# Variants of an antibody Fv against MutT

The target was the 8-oxo-dGTP pyrophosphatase MutT (NUDIX family) from Cytophagales.

Target sequence: MMEELIPKLKARLKSGLPGDVAHQKMTPRLINGNRVRMKNSQTPRKGAVLVLLYQDADRWHFPLIQRPSYEGVHSGQMALPGGRMEPEDQNLIDTALRETHEEIGVPAANVEVLGQLSEFMVTASNHLVLPVVGYSPHKPSFTPDPREVAEVIRAPLDQLLNKDHLKEKEIEASGGFRLHSPYFELNDKVVWGATAMMLSEFVHILEDLT

Starting Fv, numbered sequentially along each chain: VH: QVQLQESGPGLVKPSETLSLTCTVSGFTLKNAQNHWVRQAPGKGLEWLGVIRPGAKTRYNTPFTSRLTISVDTSKNQFSLKLSSVTAADTAVYYCARKEGKIPIHWGQGTLVTVSS VL: EIVLTQSPDFQSVTPKEKVTITCRASQSVDERLHWYQQKPDQSPKLLIKHATTLESGIPSRFSGSGSGTDFTLTINSLEAEDAATYYCQQYQALPETFGQGTKLEIK

Every structure and every judgment of binding described here came from prediction, and none was measured.

1. The light-chain mutations L:D30P in CDR-L1 and L:A93V in CDR-L3 were made together, and predicted binding was greatly reduced. (H: and L: mark the binder's heavy and light chains, and residues without a prefix belong to the target.) L:D30 had formed a salt bridge with R84 on a target strand, whereas L:A93 had only grazed P87. The variant could not be placed on the target with confidence, so its contacts were unknown. Proline removes the negative charge and restricts the backbone, which made L:D30P the likelier cause, although the paired change could not establish this. The starting design remained the template, the best design so far and the basis for the next trial.

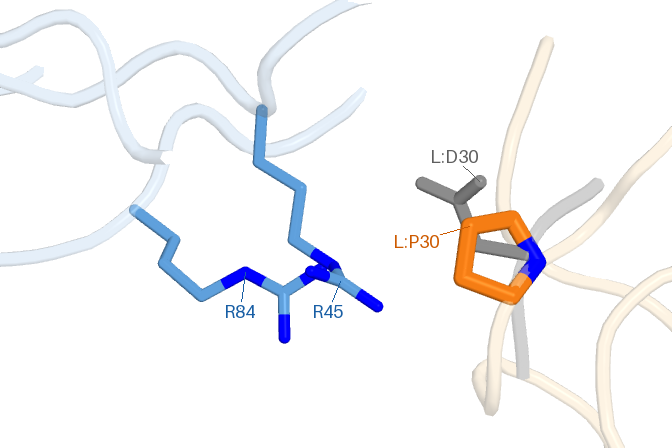
L:D30P is shown with target R45 and R84, with the old side chain in gray, the new one in orange and the target's residues in blue. These views use one predicted model apiece and draw its polar contacts as dashes; the discussion ignores those that don't recur across predictions.

2. H:R52L, in CDR-H2, was predicted to be harmful. The arginine had made salt bridges with D89 and D94 and had rested against the helix residue R98, despite their shared positive charge. Leucine is shorter and uncharged, so it could form neither bridge. No reliable pose emerged for the variant, leaving it an inference that this template depended on those charge pairs. The mutation was not kept.

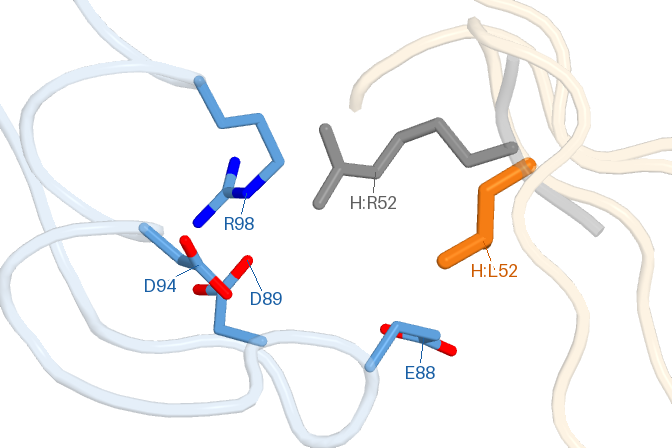
H:R52L is shown with target E88, D89, D94 and R98.

3. With H:I102G, in CDR-H3, the modelled interface improved. Isoleucine had made only glancing contact with R147, and glycine did the same. The one gain lay elsewhere, as H:R58 came to pack against E88. Removing a branched side chain may have let the loop settle more comfortably, but the contacts at the mutated position did not explain the result. H:I102G was carried forward in the new template.

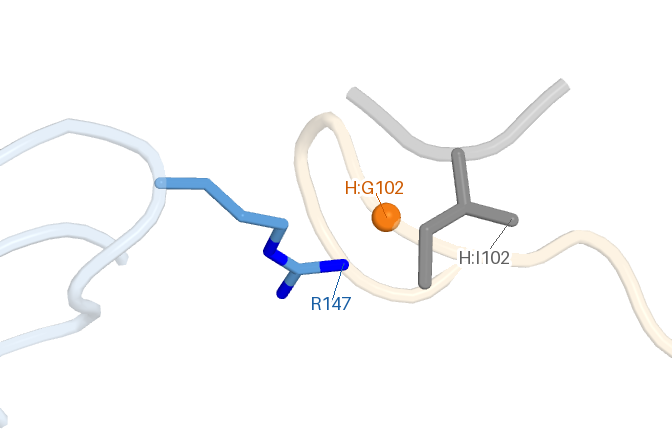
H:I102G is shown beside target R147.

4. H:R52Y was strongly disfavored by the calculation. The template's arginine still bridged to D89 and D94 and lay against R98, while the tyrosine variant had no dependable pose to inspect. Tyrosine replaces a flexible, charged side chain with a broad, neutral ring, so lost charge pairing and awkward shape were both possible explanations. The template kept its arginine.

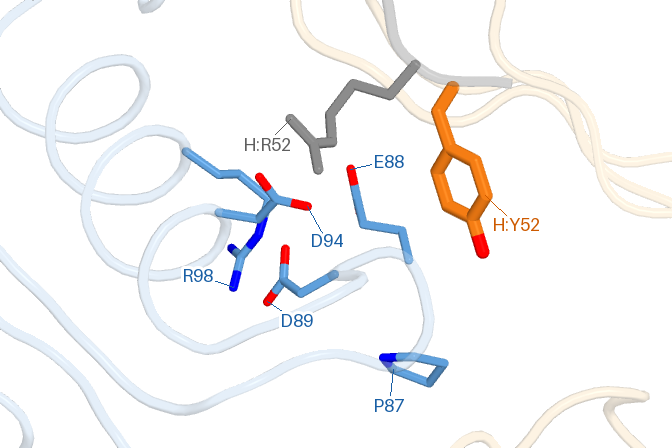
H:R52Y is shown with target P87, E88, D89, D94 and R98.

5. H:A55N, also in CDR-H2, reduced predicted binding. Alanine had just brushed Q90 in a target loop, and asparagine found no consistent partner. Elsewhere, H:R52 gained packing against E88 and H:K56 gained a salt bridge with D94, so the contacts gave no clear reason for the decline. A larger polar group with nothing to bond to may have suited this turn poorly. Alanine was retained.

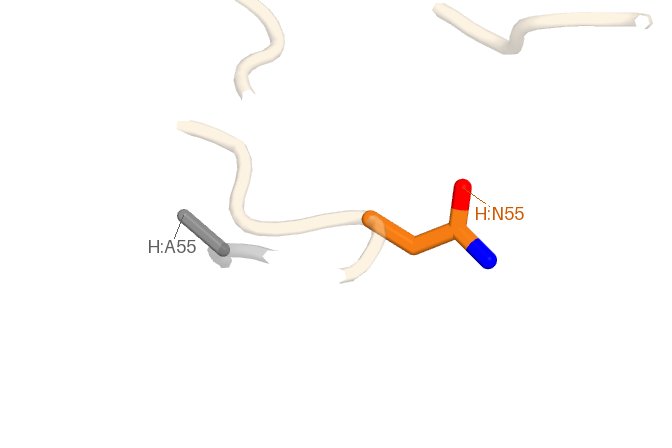
H:A55N is shown with the old binder laid onto the new pose and no target residue near enough to be drawn.

6. After H:R58I, in CDR-H2, the modelled interface deteriorated sharply. Arginine had donated a hydrogen bond to the backbone of P87 and packed against E88, holding that target loop in two ways. Isoleucine has neither the reach nor a side-chain donor. Loss of this hold was a plausible cause, though the variant's placement was too uncertain to confirm it. The template stayed as it was.

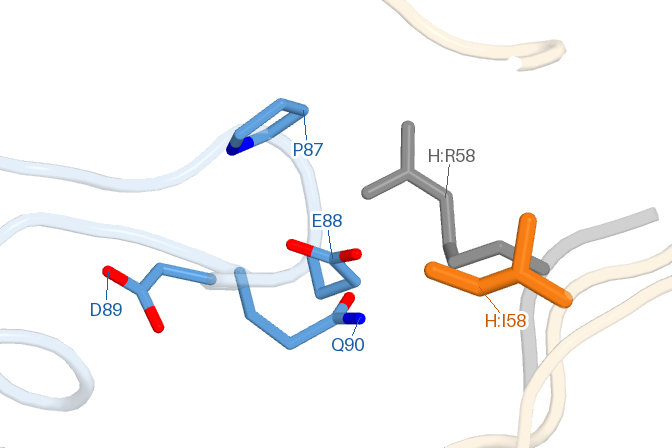
H:R58I is shown with target P87, E88, D89 and Q90.

7. H:Q33K, in CDR-H1, was predicted to be helpful. Glutamine had hydrogen-bonded to E86 and E88 and packed against the latter. Lysine preserved the packing and turned both hydrogen bonds into salt bridges. A positive charge between two loop glutamates probably accounted for the gain, apparently outweighing two side effects: H:R58 lost its packing against E88, and the negative L:E96 now lay close to that same glutamate. H:Q33K joined H:I102G in the template.

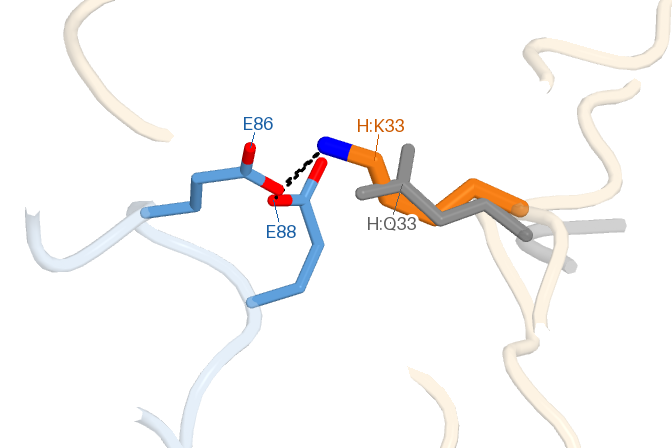
H:Q33K is shown with target E86 and E88.

8. L:D30N, in CDR-L1, was disfavored by the calculation. In this template the aspartate had formed salt bridges with both R45 and R84, whereas asparagine made only marginal contact with them. The neighboring L:E31 picked up a bridge to R45, but that did not make up the difference. Because asparagine is nearly the same size as aspartate, the comparison pointed to the negative charge as the useful feature, consistent with the proline-containing variant in trial 1. L:D30 was retained.

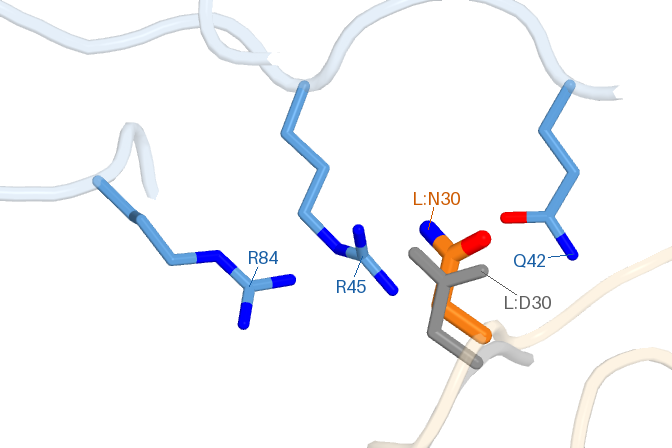
L:D30N is shown with target Q42, R45 and R84.

9. H:L29K and H:K30D were introduced together in CDR-H1, and predicted binding improved. H:L29 had lacked any steady target contact, and its lysine replacement only skimmed D145. H:K30 had scarcely reached the target's helix histidine, H101, while the new aspartate formed a hydrogen bond with it. H:R58 also gained a hydrogen bond to the backbone of E88. A carboxylate is a natural acceptor for a histidine ring, making that bond an attractive explanation, but neither mutation was tested alone. Both entered the template.

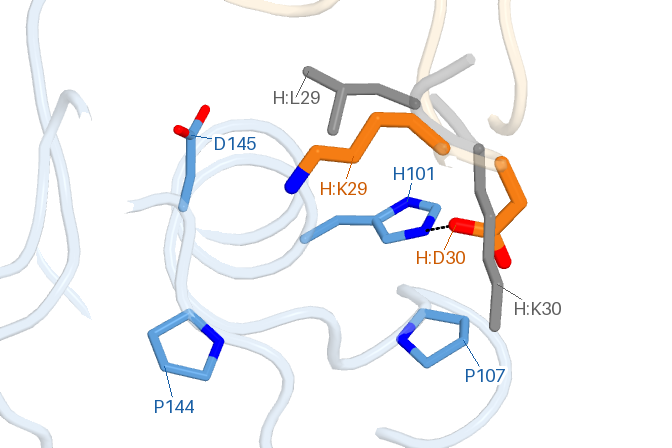
H:L29K and H:K30D are shown with target H101, P107, P144 and D145.

10. H:R52Y was tried on the updated template and was predicted to be very harmful. This time the contacts could be read: tyrosine packed against E88, giving up arginine's bridges to D89 and D94 and its contact with R98. H:K33 and H:V50 both lost their packing against E88, and H:N31 lost its packing against E102. H:K33 gained a bridge to E102 but also came near the positive R98. The pattern suggested that the ring took up room at E88 at its neighbors' expense. The mutation was discarded.

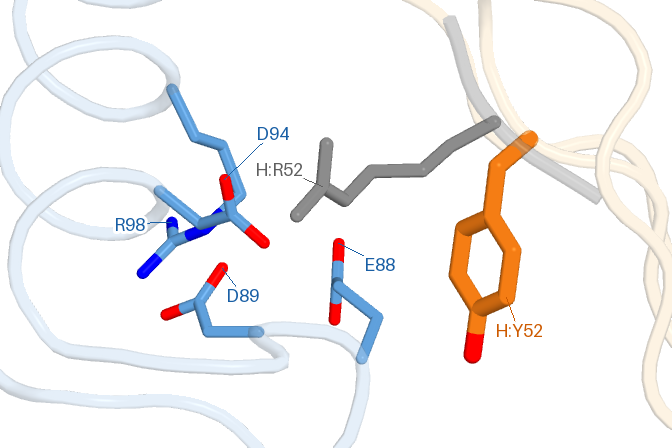
H:R52Y is shown with target E88, D89, D94 and R98.

11. H:V50N, in CDR-H2, left predicted binding essentially unchanged. Asparagine packed against E88 as valine had, and added a hydrogen bond to it. Meanwhile, H:K56 lost its packing against Q90, and H:R58 lost its hydrogen bond to the backbone of P87. The gain and losses may have cancelled, especially since a polar group must shed water to bond within an interface. The template kept valine.

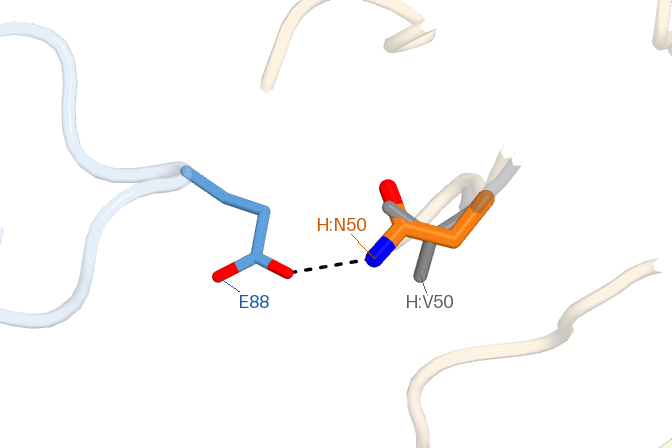
H:V50N is shown beside target E88.

12. With L:L94Y, in CDR-L3, the modelled interface deteriorated greatly. Leucine had sat against P87 and E88. Tyrosine kept both contacts and added a hydrogen bond to E88, and H:R52 gained a salt bridge with that residue too. However, H:K33 and H:V50 no longer packed against E88, nor H:N31 against E102. The same losses had occurred in trial 10, suggesting that a bulky ring beside E88 disturbed the surrounding fit more than new polar bonds could repay. Leucine stayed.

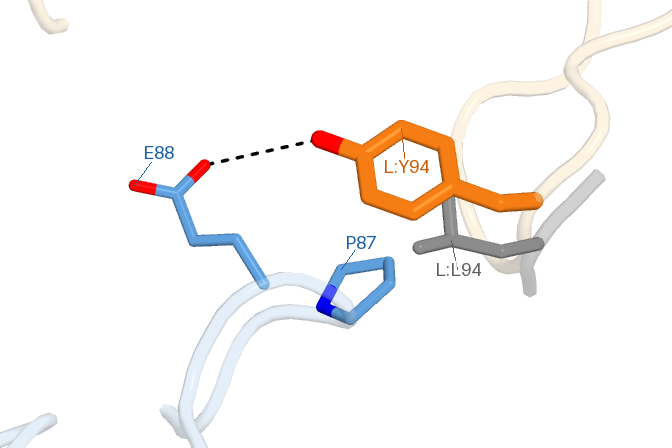
L:L94Y is shown with target P87 and E88.

13. H:N31S, in CDR-H1, was predicted to be harmless, ranking about level with the template. Serine lay against the target's H101 and E102 just as asparagine had, and no other contacts shifted. Either small polar side chain seemed adequate for this patch of helix, with no evident need for the amide. The template retained asparagine.

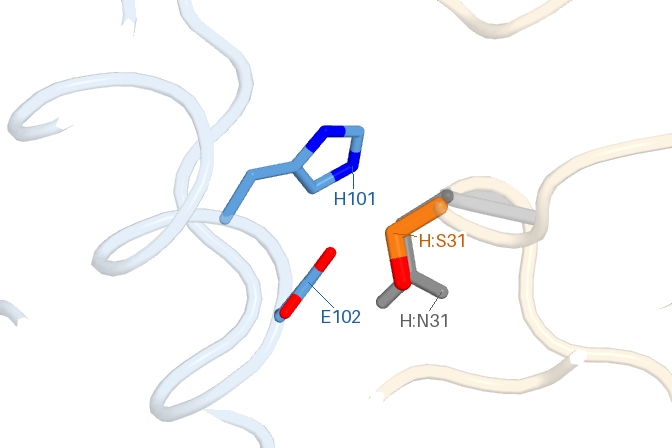
H:N31S is shown with target H101 and E102.

14. H:R52L was made on the current template and was favored by the calculation. Leucine packed against E88, giving up the bridges to D89 and D94 but also removing arginine's positive charge from beside R98. H:K33 now lay near R98, and several contacts disappeared: H:V50 with E88, H:K56 with Q90, and H:R58 with the backbone of P87. These changes alone did not explain an improvement. The same mutation had been disfavored in trial 2, so the intervening mutations, perhaps including the charge added by H:Q33K, appeared to have made arginine's bridges dispensable. Unlike tyrosine, leucine also left H:K33 packed against E88. H:R52L was carried forward.

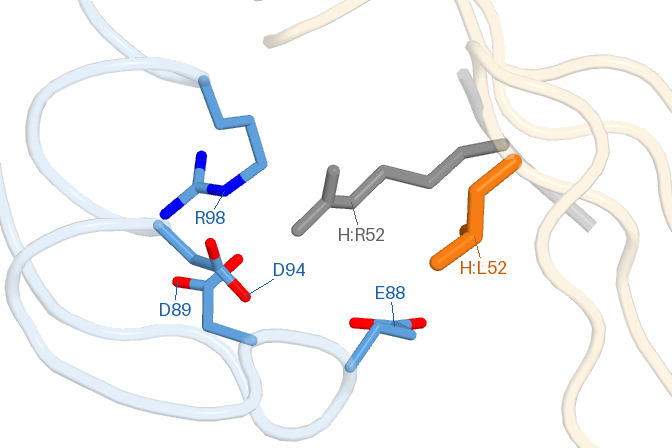
H:R52L is shown with target E88, D89, D94 and R98.

15. H:L52K greatly reduced predicted binding. Lysine retained leucine's packing against E88 and added a hydrogen bond to its backbone and a salt bridge with D94, while H:R58 regained its bond to the backbone of P87. Nothing in these contacts accounted for the drop. One possibility was that, with H:K33 and R98 nearby, confining another positive charge cost more than its bonds returned, which would also fit leucine's advantage over arginine in trial 14. The template kept leucine.

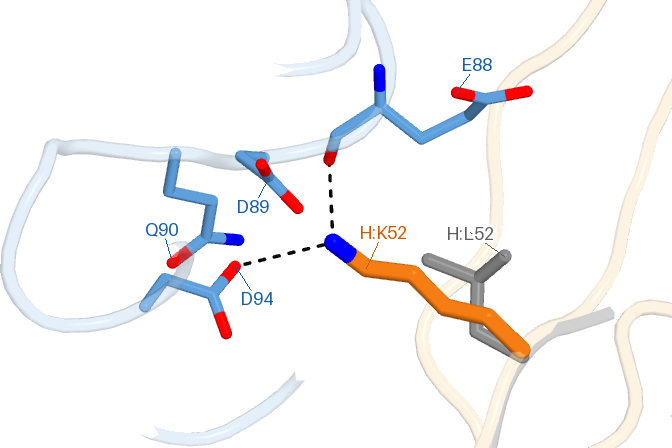
H:L52K is shown with target E88, D89, Q90 and D94.

The best design overall was the one from trial 14, carrying H:L29K, H:K30D, H:Q33K, H:R52L and H:I102G with an unchanged light chain. It ranked far above the starting design, and its interface was predicted with confidence.

Final sequence: VH: QVQLQESGPGLVKPSETLSLTCTVSGFTKDNAKNHWVRQAPGKGLEWLGVILPGAKTRYNTPFTSRLTISVDTSKNQFSLKLSSVTAADTAVYYCARKEGKGPIHWGQGTLVTVSS VL: EIVLTQSPDFQSVTPKEKVTITCRASQSVDERLHWYQQKPDQSPKLLIKHATTLESGIPSRFSGSGSGTDFTLTINSLEAEDAATYYCQQYQALPETFGQGTKLEIK

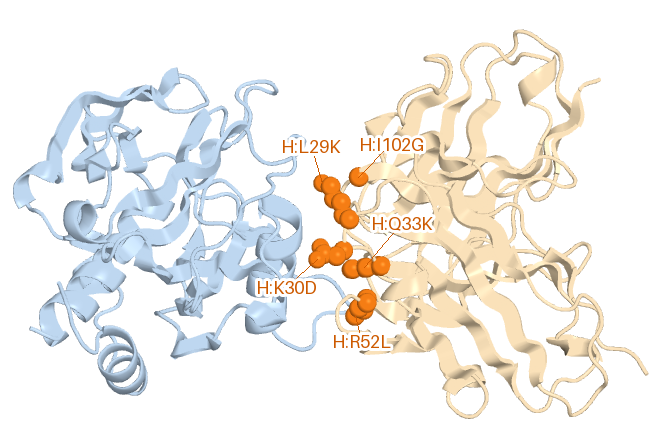
The whole final complex is shown with the target in pale blue, the binder in pale orange and the side chains that differ from the start as orange spheres.

Against this target, the predictions favored a binder built around the acidic loop containing E86, P87 and E88. They preferred lysine at H:33 to pair with both glutamates, arginine at H:58 to reach the loop's backbone, and leucine at L:94 to pack against it. Leucine was also preferred at H:52, but only in the later background that held the other heavy-chain mutations.

Around that center, the predictions favored aspartate at L:30, facing R45 and R84, and glycine over isoleucine at H:102. H:K29 and H:D30 were favored as a pair, with the aspartate bonding to the target's H101. In the final model, H:K101 bridged to E86, E99 and E102, L:E31 bridged to R84, and L:R32 bonded to the backbone of M85, though none of these positions was varied. Serine at H:31 and asparagine at H:50 were tolerated when tried.

The predictions argued against tyrosine at H:52 or L:94, lysine at H:52, asparagine at H:55, isoleucine at H:58 and removal of the charge at L:30. Several disfavored variants gained hydrogen bonds or salt bridges, so a new bond was a poor guide to predicted binding unless the neighboring packing and charges were weighed with it.